Client: The target is a PRC-barrel domain-containing protein from an archaeon, possibly one domain of a longer chain, and the binder is a nanobody.
Target sequence: MAKIAASRIRDRMVVTSQGHEVGLLFDLVADEKTGKLVALVIEPTTEEMRELLLTDREGLVLVPFTALRAIRDFIVVDAKRVPRKVKKVGMFARKERPAG
Starting nanobody: QVQLVESGGGLVQPGGRLRLSCAASGFTFSRAIMQWYRQSPGTERELVAAIQPGGGSTDYGDSVKGRFTISRDNAKTTVYLEMNSLKPEDTATYYCSAVNVRGQYWGRGTQVTVSS

Here is the predicted structure of the unmutated complex.
Amino acid sequence: MAKIAASRIRDRMVVTSQGHEVGLLFDLVADEKTGKLVALVIEPTTEEMRELLLTDREGLVLVPFTALRAIRDFIVVDAKRVPRKVKKVGMFARKERPAG
Amino acid sequence: QVQLVESGGGLVQPGGRLRLSCAASGFTFSRAIMQWYRQSPGTERELVAAIQPGGGSTDYGDSVKGRFTISRDNAKTTVYLEMNSLKPEDTATYYCSAVNVRGQYWGRGTQVTVSS
Repeated sequence: MAKIAASRIRDRMVVTSQGHEVGLLFDLVADEKTGKLVALVIEPTTEEMRELLLTDREGLVLVPFTALRAIRDFIVVDAKRVPRKVKKVGMFARKERPAG
Repeated sequence: QVQLVESGGGLVQPGGRLRLSCAASGFTFSRAIMQWYRQSPGTERELVAAIQPGGGSTDYGDSVKGRFTISRDNAKTTVYLEMNSLKPEDTATYYCSAVNVRGQYWGRGTQVTVSS
């Protein structure tokens, strides 16, 4: 009998097509009526990704299922469909700065 | 307490245009994927368009690419569907949907009928 466990899919590393780490697969969202997957829920694993990616209040990143390119040892997604925070120079967005 | 309220549906001639709106409340709109689905009698609900929380990436069903445009206004917590070059096969109930880390939520739908 084929073995497909949700726990084996959870925590699988998610990368872009260019090999950049996004984070770990935390959960999936499915359409209740059809059972089709609609989104991946990803937990960023580095502070750099948490600062770059658009996250919810719990630090999770929501990626549409249509961004999925492959599932093997890694889950591969289209980098252009991973939501990022808007970087604005000269607006109110900012980090600071100065250290020393 | 999630509410999604669609509007802008109606009767239109083939080749015409409509703009649907979906006013959202009860969740953090700017962090959700917003979607439009449609369903005709006797068929399964199908994805028409989707837009990322940041607004930078969109997806469309093959039958509507080039004719429909999804957009969002996070300040107004509203998602839109601009529908151009409408065809009789676009006749359906159109549903607004929101996806966040807790699940997928649905509006009541608005009817679009394309008929001469």
How does the starting design sit?

Consultant: All three binding loops touch the target, with residues numbered sequentially along each chain. In CDR1, Arg31 lies over the target's Leu54 and Asp56, and its side chain hydrogen-bonds to the backbone of Thr55; Ile33 rests on target Leu62 and Pro64. In CDR2, Gln52 and Pro53 cover a patch around target Pro83, Ser57 touches target Arg81, and Asp59 pairs with Arg81 and hydrogen-bonds to Thr66. In CDR3, Val99 nestles among target Val29, Val38 and Leu62, while Val101 meets Val41, Asp56 and Leu60. Framework Arg45 forms a salt bridge with target Asp31, though target Lys33, also positive, is close by. The structures and the effects on binding are all computed, presumably reasonable guesses from a prediction model, and none is a measured result.

Client: Take p.Gln52Leu, in the middle of CDR2. Does this change bring about stronger binding than that of the starting design?

Consultant: Yes, stronger binding is predicted, and Leu52 is carried forward. Gln52 touches target Pro64, Arg81 and Pro83, and its side chain hydrogen-bonds to the backbone of Arg81. Leu52 gives up that bond and the Pro83 contact but stays against Pro64 and Arg81, while the binder's Asp59 now also packs on Arg81. A greasy side chain plausibly suits Pro64.

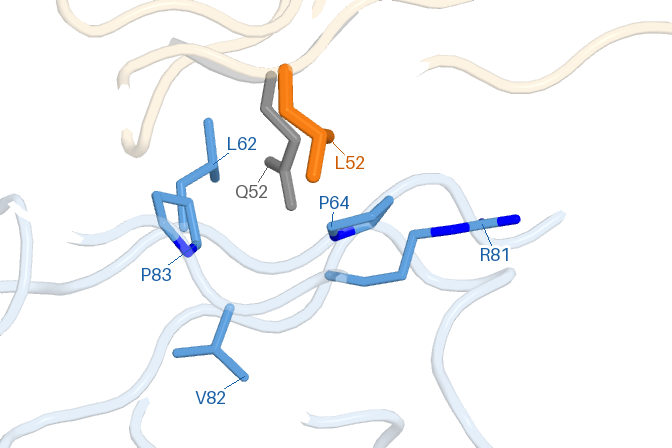
Close-up of p.Gln52Leu, with the old side chain in gray, the new one in orange and target residues, including Pro64, Arg81 and Pro83, in blue. Only one of the repeated predictions is pictured each time, with dashes for its possible hydrogen bonds; a bond that most other predictions lack is treated as absent in the text.

Client: At the same position, predict the outcome of p.Leu52Pro on complex formation with the target.

Consultant: Complex formation is predicted to be strongly disfavoured, so Leu52 stays. Leu52 lies against target Pro64 and Arg81; Pro52 only grazes Pro64 and loses Arg81. Asp59 picks up a contact with target Thr66, which evidently isn't enough. Proline is compact and rigid, so it probably can't fill the space leucine does.

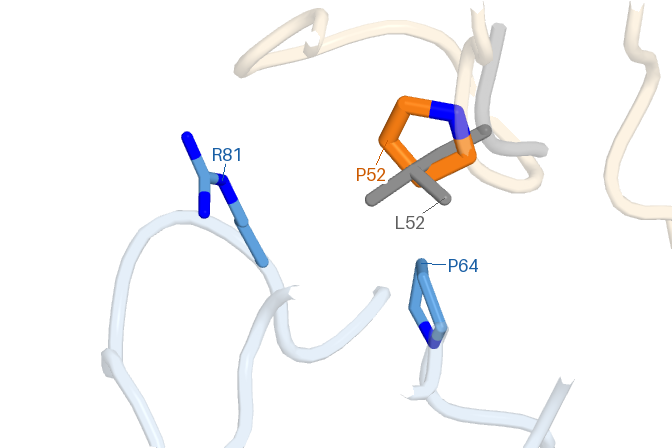
Close-up of p.Leu52Pro beside target Pro64 and Arg81.

Client: Now CDR3. Predict the direction in which p.Val101Arg shifts affinity for the target.

Consultant: Downward; affinity likely drops, and Val101 is kept. Val101 packs on target Val41 and Asp56. Arg101 reaches further, touching Val41 and Leu60 and forming salt bridges with target Asp56 and Glu58. Yet neighbouring Val99 loses its contacts with target Val29 and Leu62. The likely reading is that the new charge pairs don't repay that lost greasy contact.

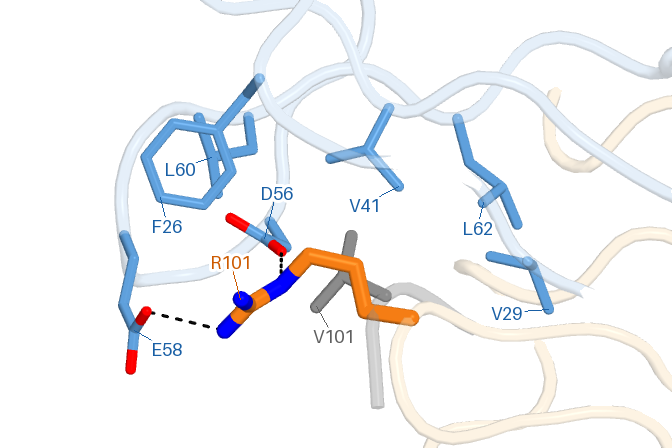
Close-up of p.Val101Arg among target residues including Val41, Asp56, Glu58 and Leu60.

Client: Next, a pair: p.Ser30Glu in CDR1 with p.Asp59Gly in CDR2. In a hypothetical where the running best acquires both, which direction would binding move?

Consultant: Downward, most likely, and by a large margin; neither change is kept. Ser30 barely meets target Leu54, whereas Asp59 packs on target Arg81 and forms a salt bridge with it. The model can't place either replacement with confidence. Glycine has no side chain to answer Arg81, which may be part of the problem, but the pair was only tried together, so the blame can't be divided.

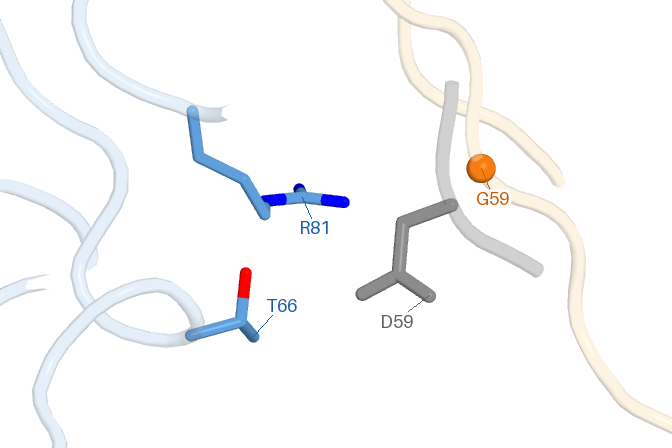
Close-up of p.Asp59Gly near target Thr66 and Arg81.

Client: Another pair, both in CDR3: p.Val99Phe with p.Asn100Tyr. Is this a neutral change as far as binding goes?

Consultant: No, it's predicted to be strongly detrimental, and Val99 and Asn100 remain. Val99 sits among target Val29, Val38 and Leu62; Asn100 only brushes Val29 and Leu62. With two aromatic rings in their place, the model no longer settles on a trustworthy position for either residue. Phenylalanine is greasy too, so bulk is a more likely difficulty than polarity, though nothing separates the two changes.

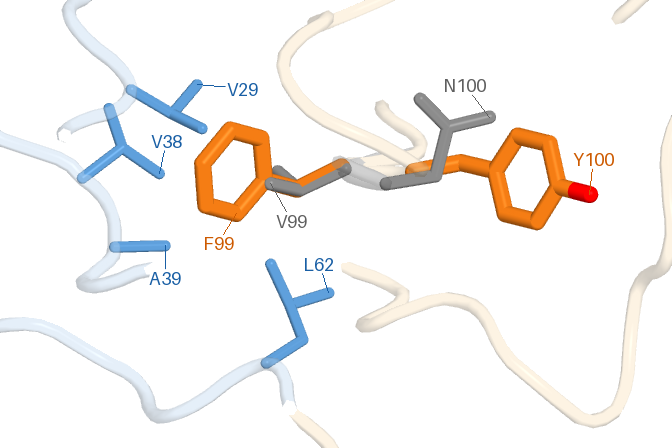
Close-up of p.Val99Phe with p.Asn100Tyr, laid onto the earlier design's pose, near target Val29, Val38, Ala39 and Leu62.

Client: With respect to the target, would you let me know whether the p.Arg102Thr variant, also in CDR3, is predicted to be an improvement on the running best?

Consultant: No, a large step backward is predicted, and Arg102 stays. Arg102 forms a salt bridge with target Glu58. Thr102 has no lasting contact with the target at all. Threonine is short and uncharged, so it can't replace that pairing, and this change was made alone.

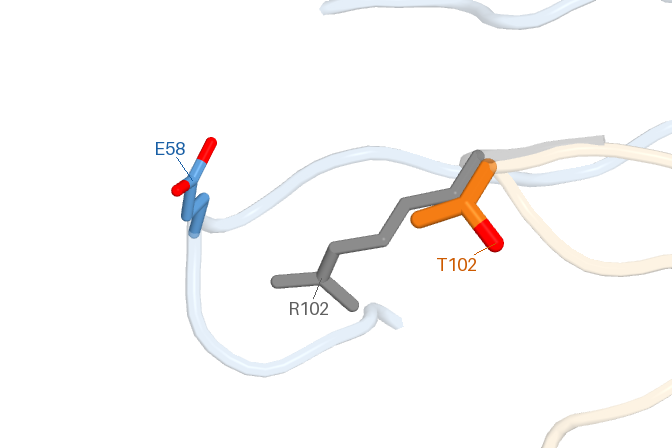
Close-up of p.Arg102Thr near target Glu58.

Client: Back to CDR2, with p.Pro53Gln and p.Ser57Pro together. Does the pair bring about stronger binding than that of the running best?

Consultant: Yes, stronger binding is predicted, and both changes are carried forward. Pro53 packs on target Leu54 and Pro83; Gln53 keeps both contacts, and its side chain adds a hydrogen bond to the backbone of target Leu62. Ser57 scarcely meets target Lys80 and Arg81, whereas Pro57 packs on both. Nearby, the backbone of Thr58 now hydrogen-bonds to Arg81, although Asp59 no longer packs on it. Each change has a plausible benefit, but the credit belongs to the pair.

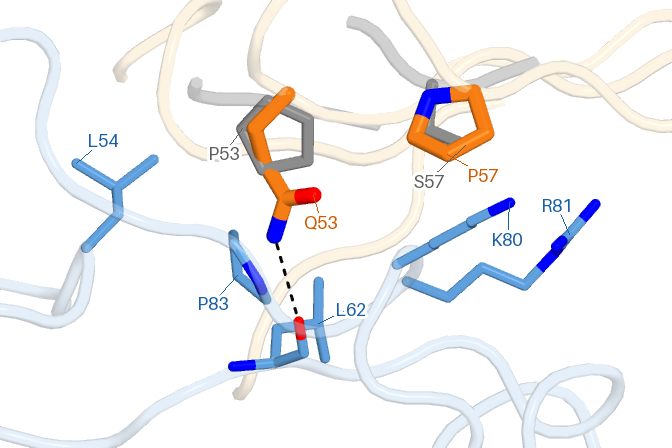
Close-up of p.Pro53Gln with p.Ser57Pro near target Leu54, Leu62, Lys80, Arg81 and Pro83.

Client: From that new running best, predict the outcome of p.Leu52Phe with p.Asn100Asp on complex formation with the target.

Consultant: Complex formation is predicted to be strongly disfavoured, so neither is adopted. Phe52 still packs on target Pro64 and Arg81, as Leu52 does, and Asp100 brushes Val29 and Leu62 much as Asn100 does. The visible losses are next door: Pro57 leaves Arg81, and so does the hydrogen bond from Thr58's backbone. A bulkier ring at 52 might disturb that stretch, but the contacts don't fully explain so large a drop.

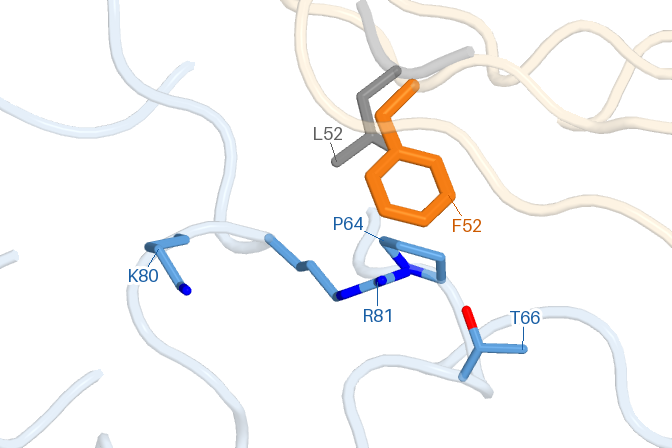
Close-up of p.Leu52Phe near target Pro64, Thr66, Lys80 and Arg81.

Client: Predict the direction in which p.Gln53Met shifts affinity for the target.

Consultant: Downward; affinity likely drops, and Gln53 stays. Met53 keeps the packing on target Leu54 and Pro83 and adds Leu62, but it loses the hydrogen bond that Gln53's side chain makes to Leu62's backbone. Framework Glu44 also loses its contact with target Thr34. Methionine is similar in length but can't readily make that bond, which probably matters more than the extra greasy contact.

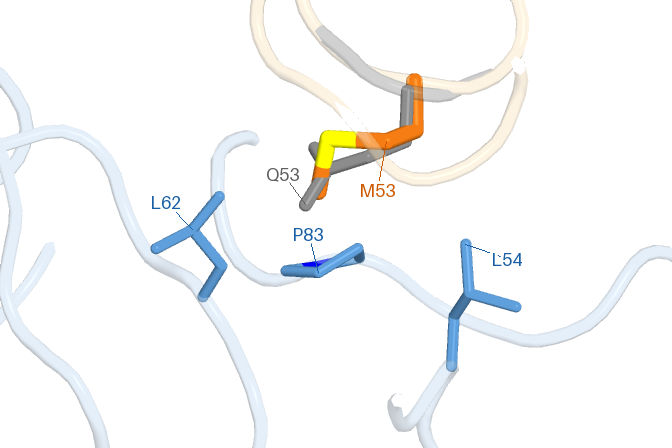
Close-up of p.Gln53Met near target Leu54, Leu62 and Pro83.

Client: In CDR1, suppose the running best acquires p.Arg31Lys and p.Gln35Leu. Which direction would binding move?

Consultant: Downward, most likely, so both original residues stay. Lys31 keeps the hydrogen bond from its side chain to the backbone of target Thr55, and packs on Thr55 and Asp56. Gln35's faint touch on target Val38 disappears with leucine, and Glu44 again loses Thr34. The positive charge at 31 is preserved, so these contacts give no clear reason for the drop, nor do they show which change is responsible.

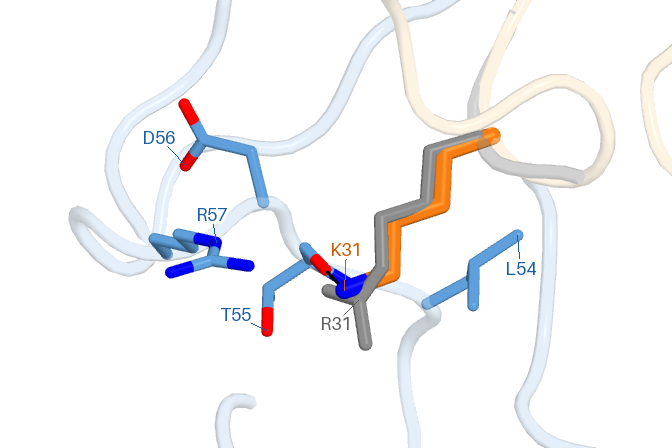
Close-up of p.Arg31Lys near target Leu54, Thr55, Asp56 and Arg57.

Client: Is p.Leu52Met with p.Val99Pro, one change in CDR2 and one in CDR3, neutral as far as binding goes?

Consultant: No, it's predicted to be strongly detrimental, and neither is kept. Leu52 holds target Pro64 and Arg81, while Val99 holds Val29, Val38 and Leu62. With both replaced, the model has no dependable placement for either. Proline's rigidity may upset the CDR3 loop, but the two changes can't be told apart here.

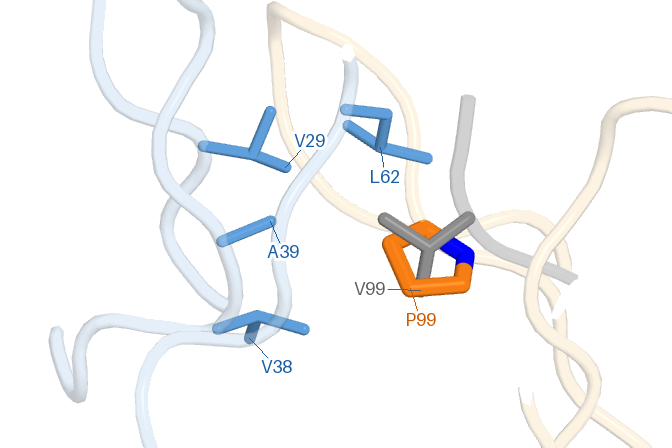
Close-up of p.Val99Pro, laid onto the earlier design's pose, near target Val29, Val38, Ala39 and Leu62.

Client: Now p.Leu52Gln, which returns position 52 to its starting residue while Gln53 and Pro57 remain. Is this variant predicted to be an improvement on the running best?

Consultant: Yes, an improvement is predicted, and Gln52 is carried forward. It keeps Leu52's packing on target Pro64 and Arg81, and its side chain hydrogen-bonds to both the backbone and the side chain of Arg81. Asp59 now packs on target Thr66 and Val101 on Leu60, though the bond from Thr58's backbone is lost. Leucine was favoured over glutamine earlier, so the preference seems to depend on the neighbours, presumably the altered 53 and 57.

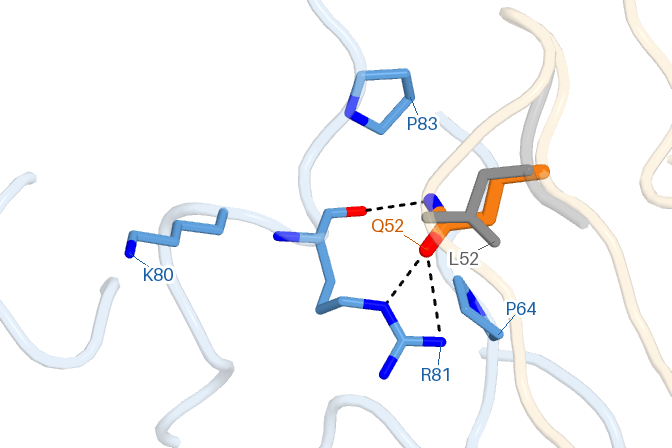
Close-up of p.Leu52Gln near target Pro64, Lys80, Arg81 and Pro83.

Client: Does p.Arg31Tyr with p.Asp59Gln bring about stronger binding than that of the running best?

Consultant: No; predicted binding roughly matches the reference, and neither change is adopted. Arg31 now only skims target residues 55 to 57 and Leu62, while Tyr31 packs on Leu54, Thr55 and Asp56. Gln59 keeps Asp59's hydrogen bond and packing on target Thr66 but, being uncharged, gives up the salt bridge with Arg81. Gain and loss may cancel, though the pair doesn't prove it.

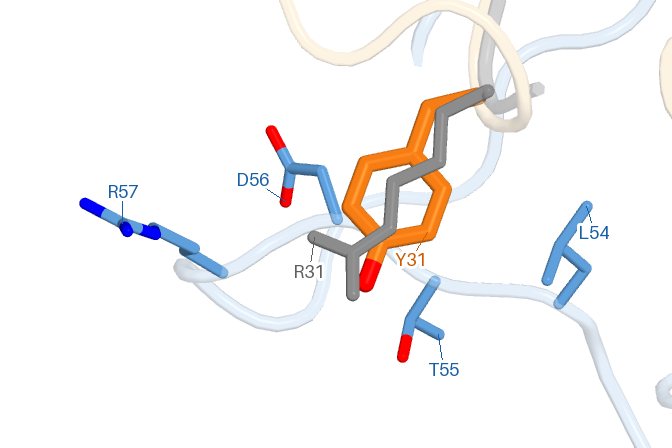
Close-up of p.Arg31Tyr near target Leu54, Thr55, Asp56 and Arg57.

Client: Predict the outcome of p.Ile33Val, in CDR1, on complex formation with the target.

Consultant: Complex formation is predicted to be strongly disfavoured, so Ile33 stays. Ile33 packs on target Leu62 and Pro64; Val33 keeps only Leu62. Valine is just one carbon smaller, which suggests that this greasy spot needs isoleucine's full size.

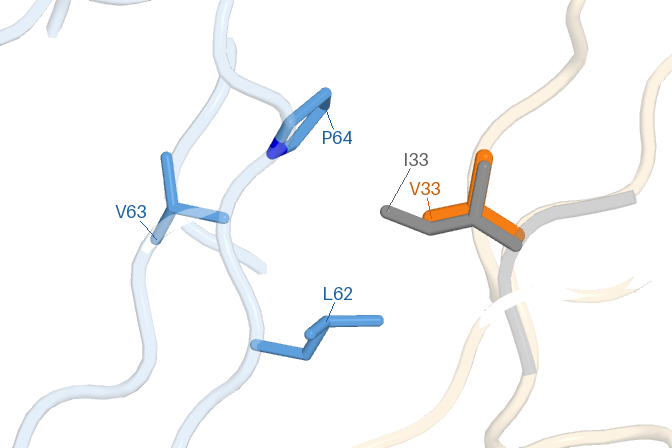
Close-up of p.Ile33Val near target Leu62, Val63 and Pro64.

Client: Predict the direction in which p.Asp59Val, changed alone this time, shifts affinity for the target.

Consultant: Downward; affinity likely drops a great deal, and Asp59 is kept. Val59 still packs on target Thr66 but loses both the hydrogen bond to it and the salt bridge with Arg81. Thr58's backbone regains its bond to Arg81, without rescuing the prediction. A greasy side chain can make neither of the lost polar contacts, the likeliest cause.

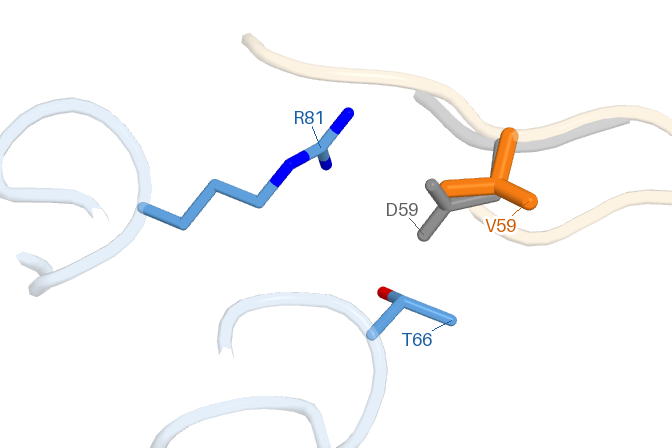
Close-up of p.Asp59Val near target Thr66 and Arg81.

Client: In a hypothetical where the running best acquires p.Gln52Asn, which direction would binding move?

Consultant: Downward, most likely, so Gln52 stays. Asn52 still packs on target Pro64 and hydrogen-bonds to the backbone of Arg81, but it loses the packing on Arg81 and the bond to its side chain. Val101 also lets go of target Leu60. Asparagine carries the same chemical group on a shorter stem, so reach is the probable shortfall.

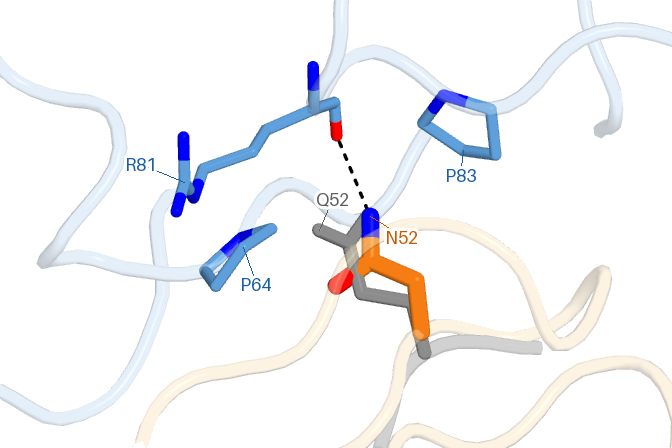
Close-up of p.Gln52Asn near target Pro64, Arg81 and Pro83.

Client: Is p.Gln52Tyr with p.Asp59Thr, both in CDR2, neutral as far as binding goes?

Consultant: No, it's predicted to be strongly detrimental, and neither is kept. Gln52 and Asp59 both engage target Arg81, while Gln52 also covers Pro64 and Asp59 holds Thr66. Neither replacement gets a position the model can stand behind. Losing the charge at 59 may hurt, but the effects of the two changes can't be separated.

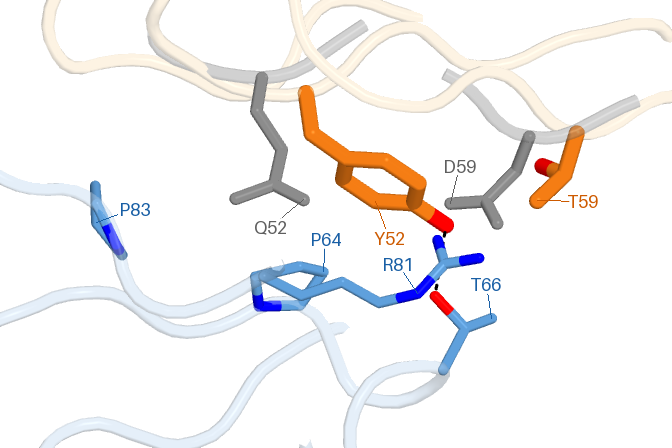
Close-up of p.Gln52Tyr with p.Asp59Thr near target Pro64, Thr66, Arg81 and Pro83.

Client: And p.Pro57Glu, at the edge of CDR2: is this variant predicted to be an improvement on the running best?

Consultant: No, roughly equal, so Pro57 is retained. Pro57 packs on target Arg81; Glu57 packs on both Lys80 and Arg81. Its negative charge should suit those two basic residues, but no salt bridge is modelled, which may be why nothing is gained.

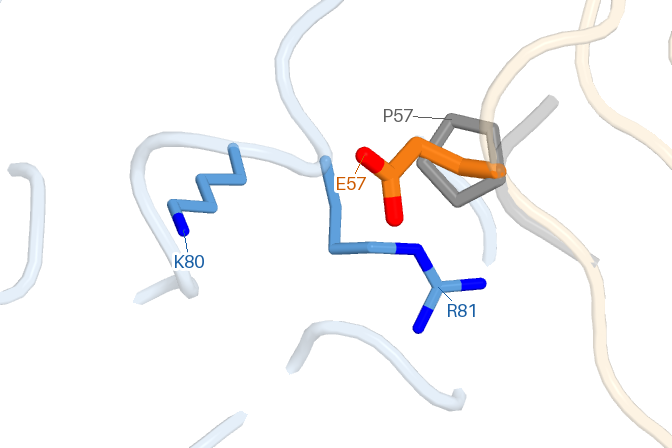
Close-up of p.Pro57Glu near target Lys80 and Arg81.

Client: Which design is the overall best, and how does it differ from the start?

Consultant: It is the running best that has Gln52, Gln53 and Pro57. Since Gln52 is also the starting residue, only positions 53 and 57 differ from the start, and binding is predicted to be far better.
Final nanobody: QVQLVESGGGLVQPGGRLRLSCAASGFTFSRAIMQWYRQSPGTERELVAAIQQGGGPTDYGDSVKGRFTISRDNAKTTVYLEMNSLKPEDTATYYCSAVNVRGQYWGRGTQVTVSS

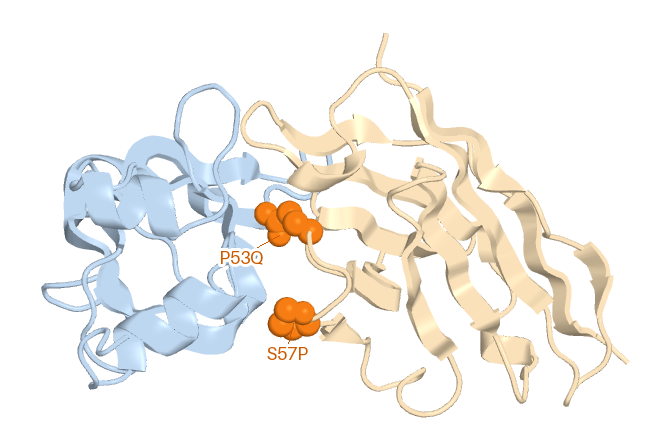
The whole final complex, with the target in pale blue, the binder in pale orange and the side chains that differ from the start as orange spheres.

Client: So what does this target want from a binder?

Consultant: The predictions favor greasy side chains of the right size against the target's Val29, Val38, Leu62 and Pro64. Ile33 fits there, and even valine is too small. Val99 belongs to the same patch; phenylalanine and proline both fail there, though each came with another change. Val101 is better left greasy than made into arginine.

Around target Arg81, the predictions favor polar side chains with enough reach. At 52, glutamine is best once Gln53 and Pro57 are present, although leucine beats it in the original setting. Asparagine falls short and proline does badly; phenylalanine, methionine and tyrosine also do badly, but only in pairs. At 59, keep a side chain that can hydrogen-bond to target Thr66: aspartate does, and glutamine holds level when paired with Tyr31, but valine costs a great deal. Glycine and threonine fail there in pairs.

At 53, glutamine is favored over methionine, probably for its bond to Leu62's backbone. Position 57 is more forgiving, since proline and glutamate come out alike. In CDR3, keep Arg102, whose loss is costly and whose positive charge can meet target Glu58. Position 31 is less clear: tyrosine is tolerated alongside Gln59, while lysine does worse alongside Leu35.

Above all, avoid trading a well-fitted greasy contact for a new charge, or a polar contact for more grease, and retest a position when its neighbours change. Whether any of these designs truly binds remains unknown.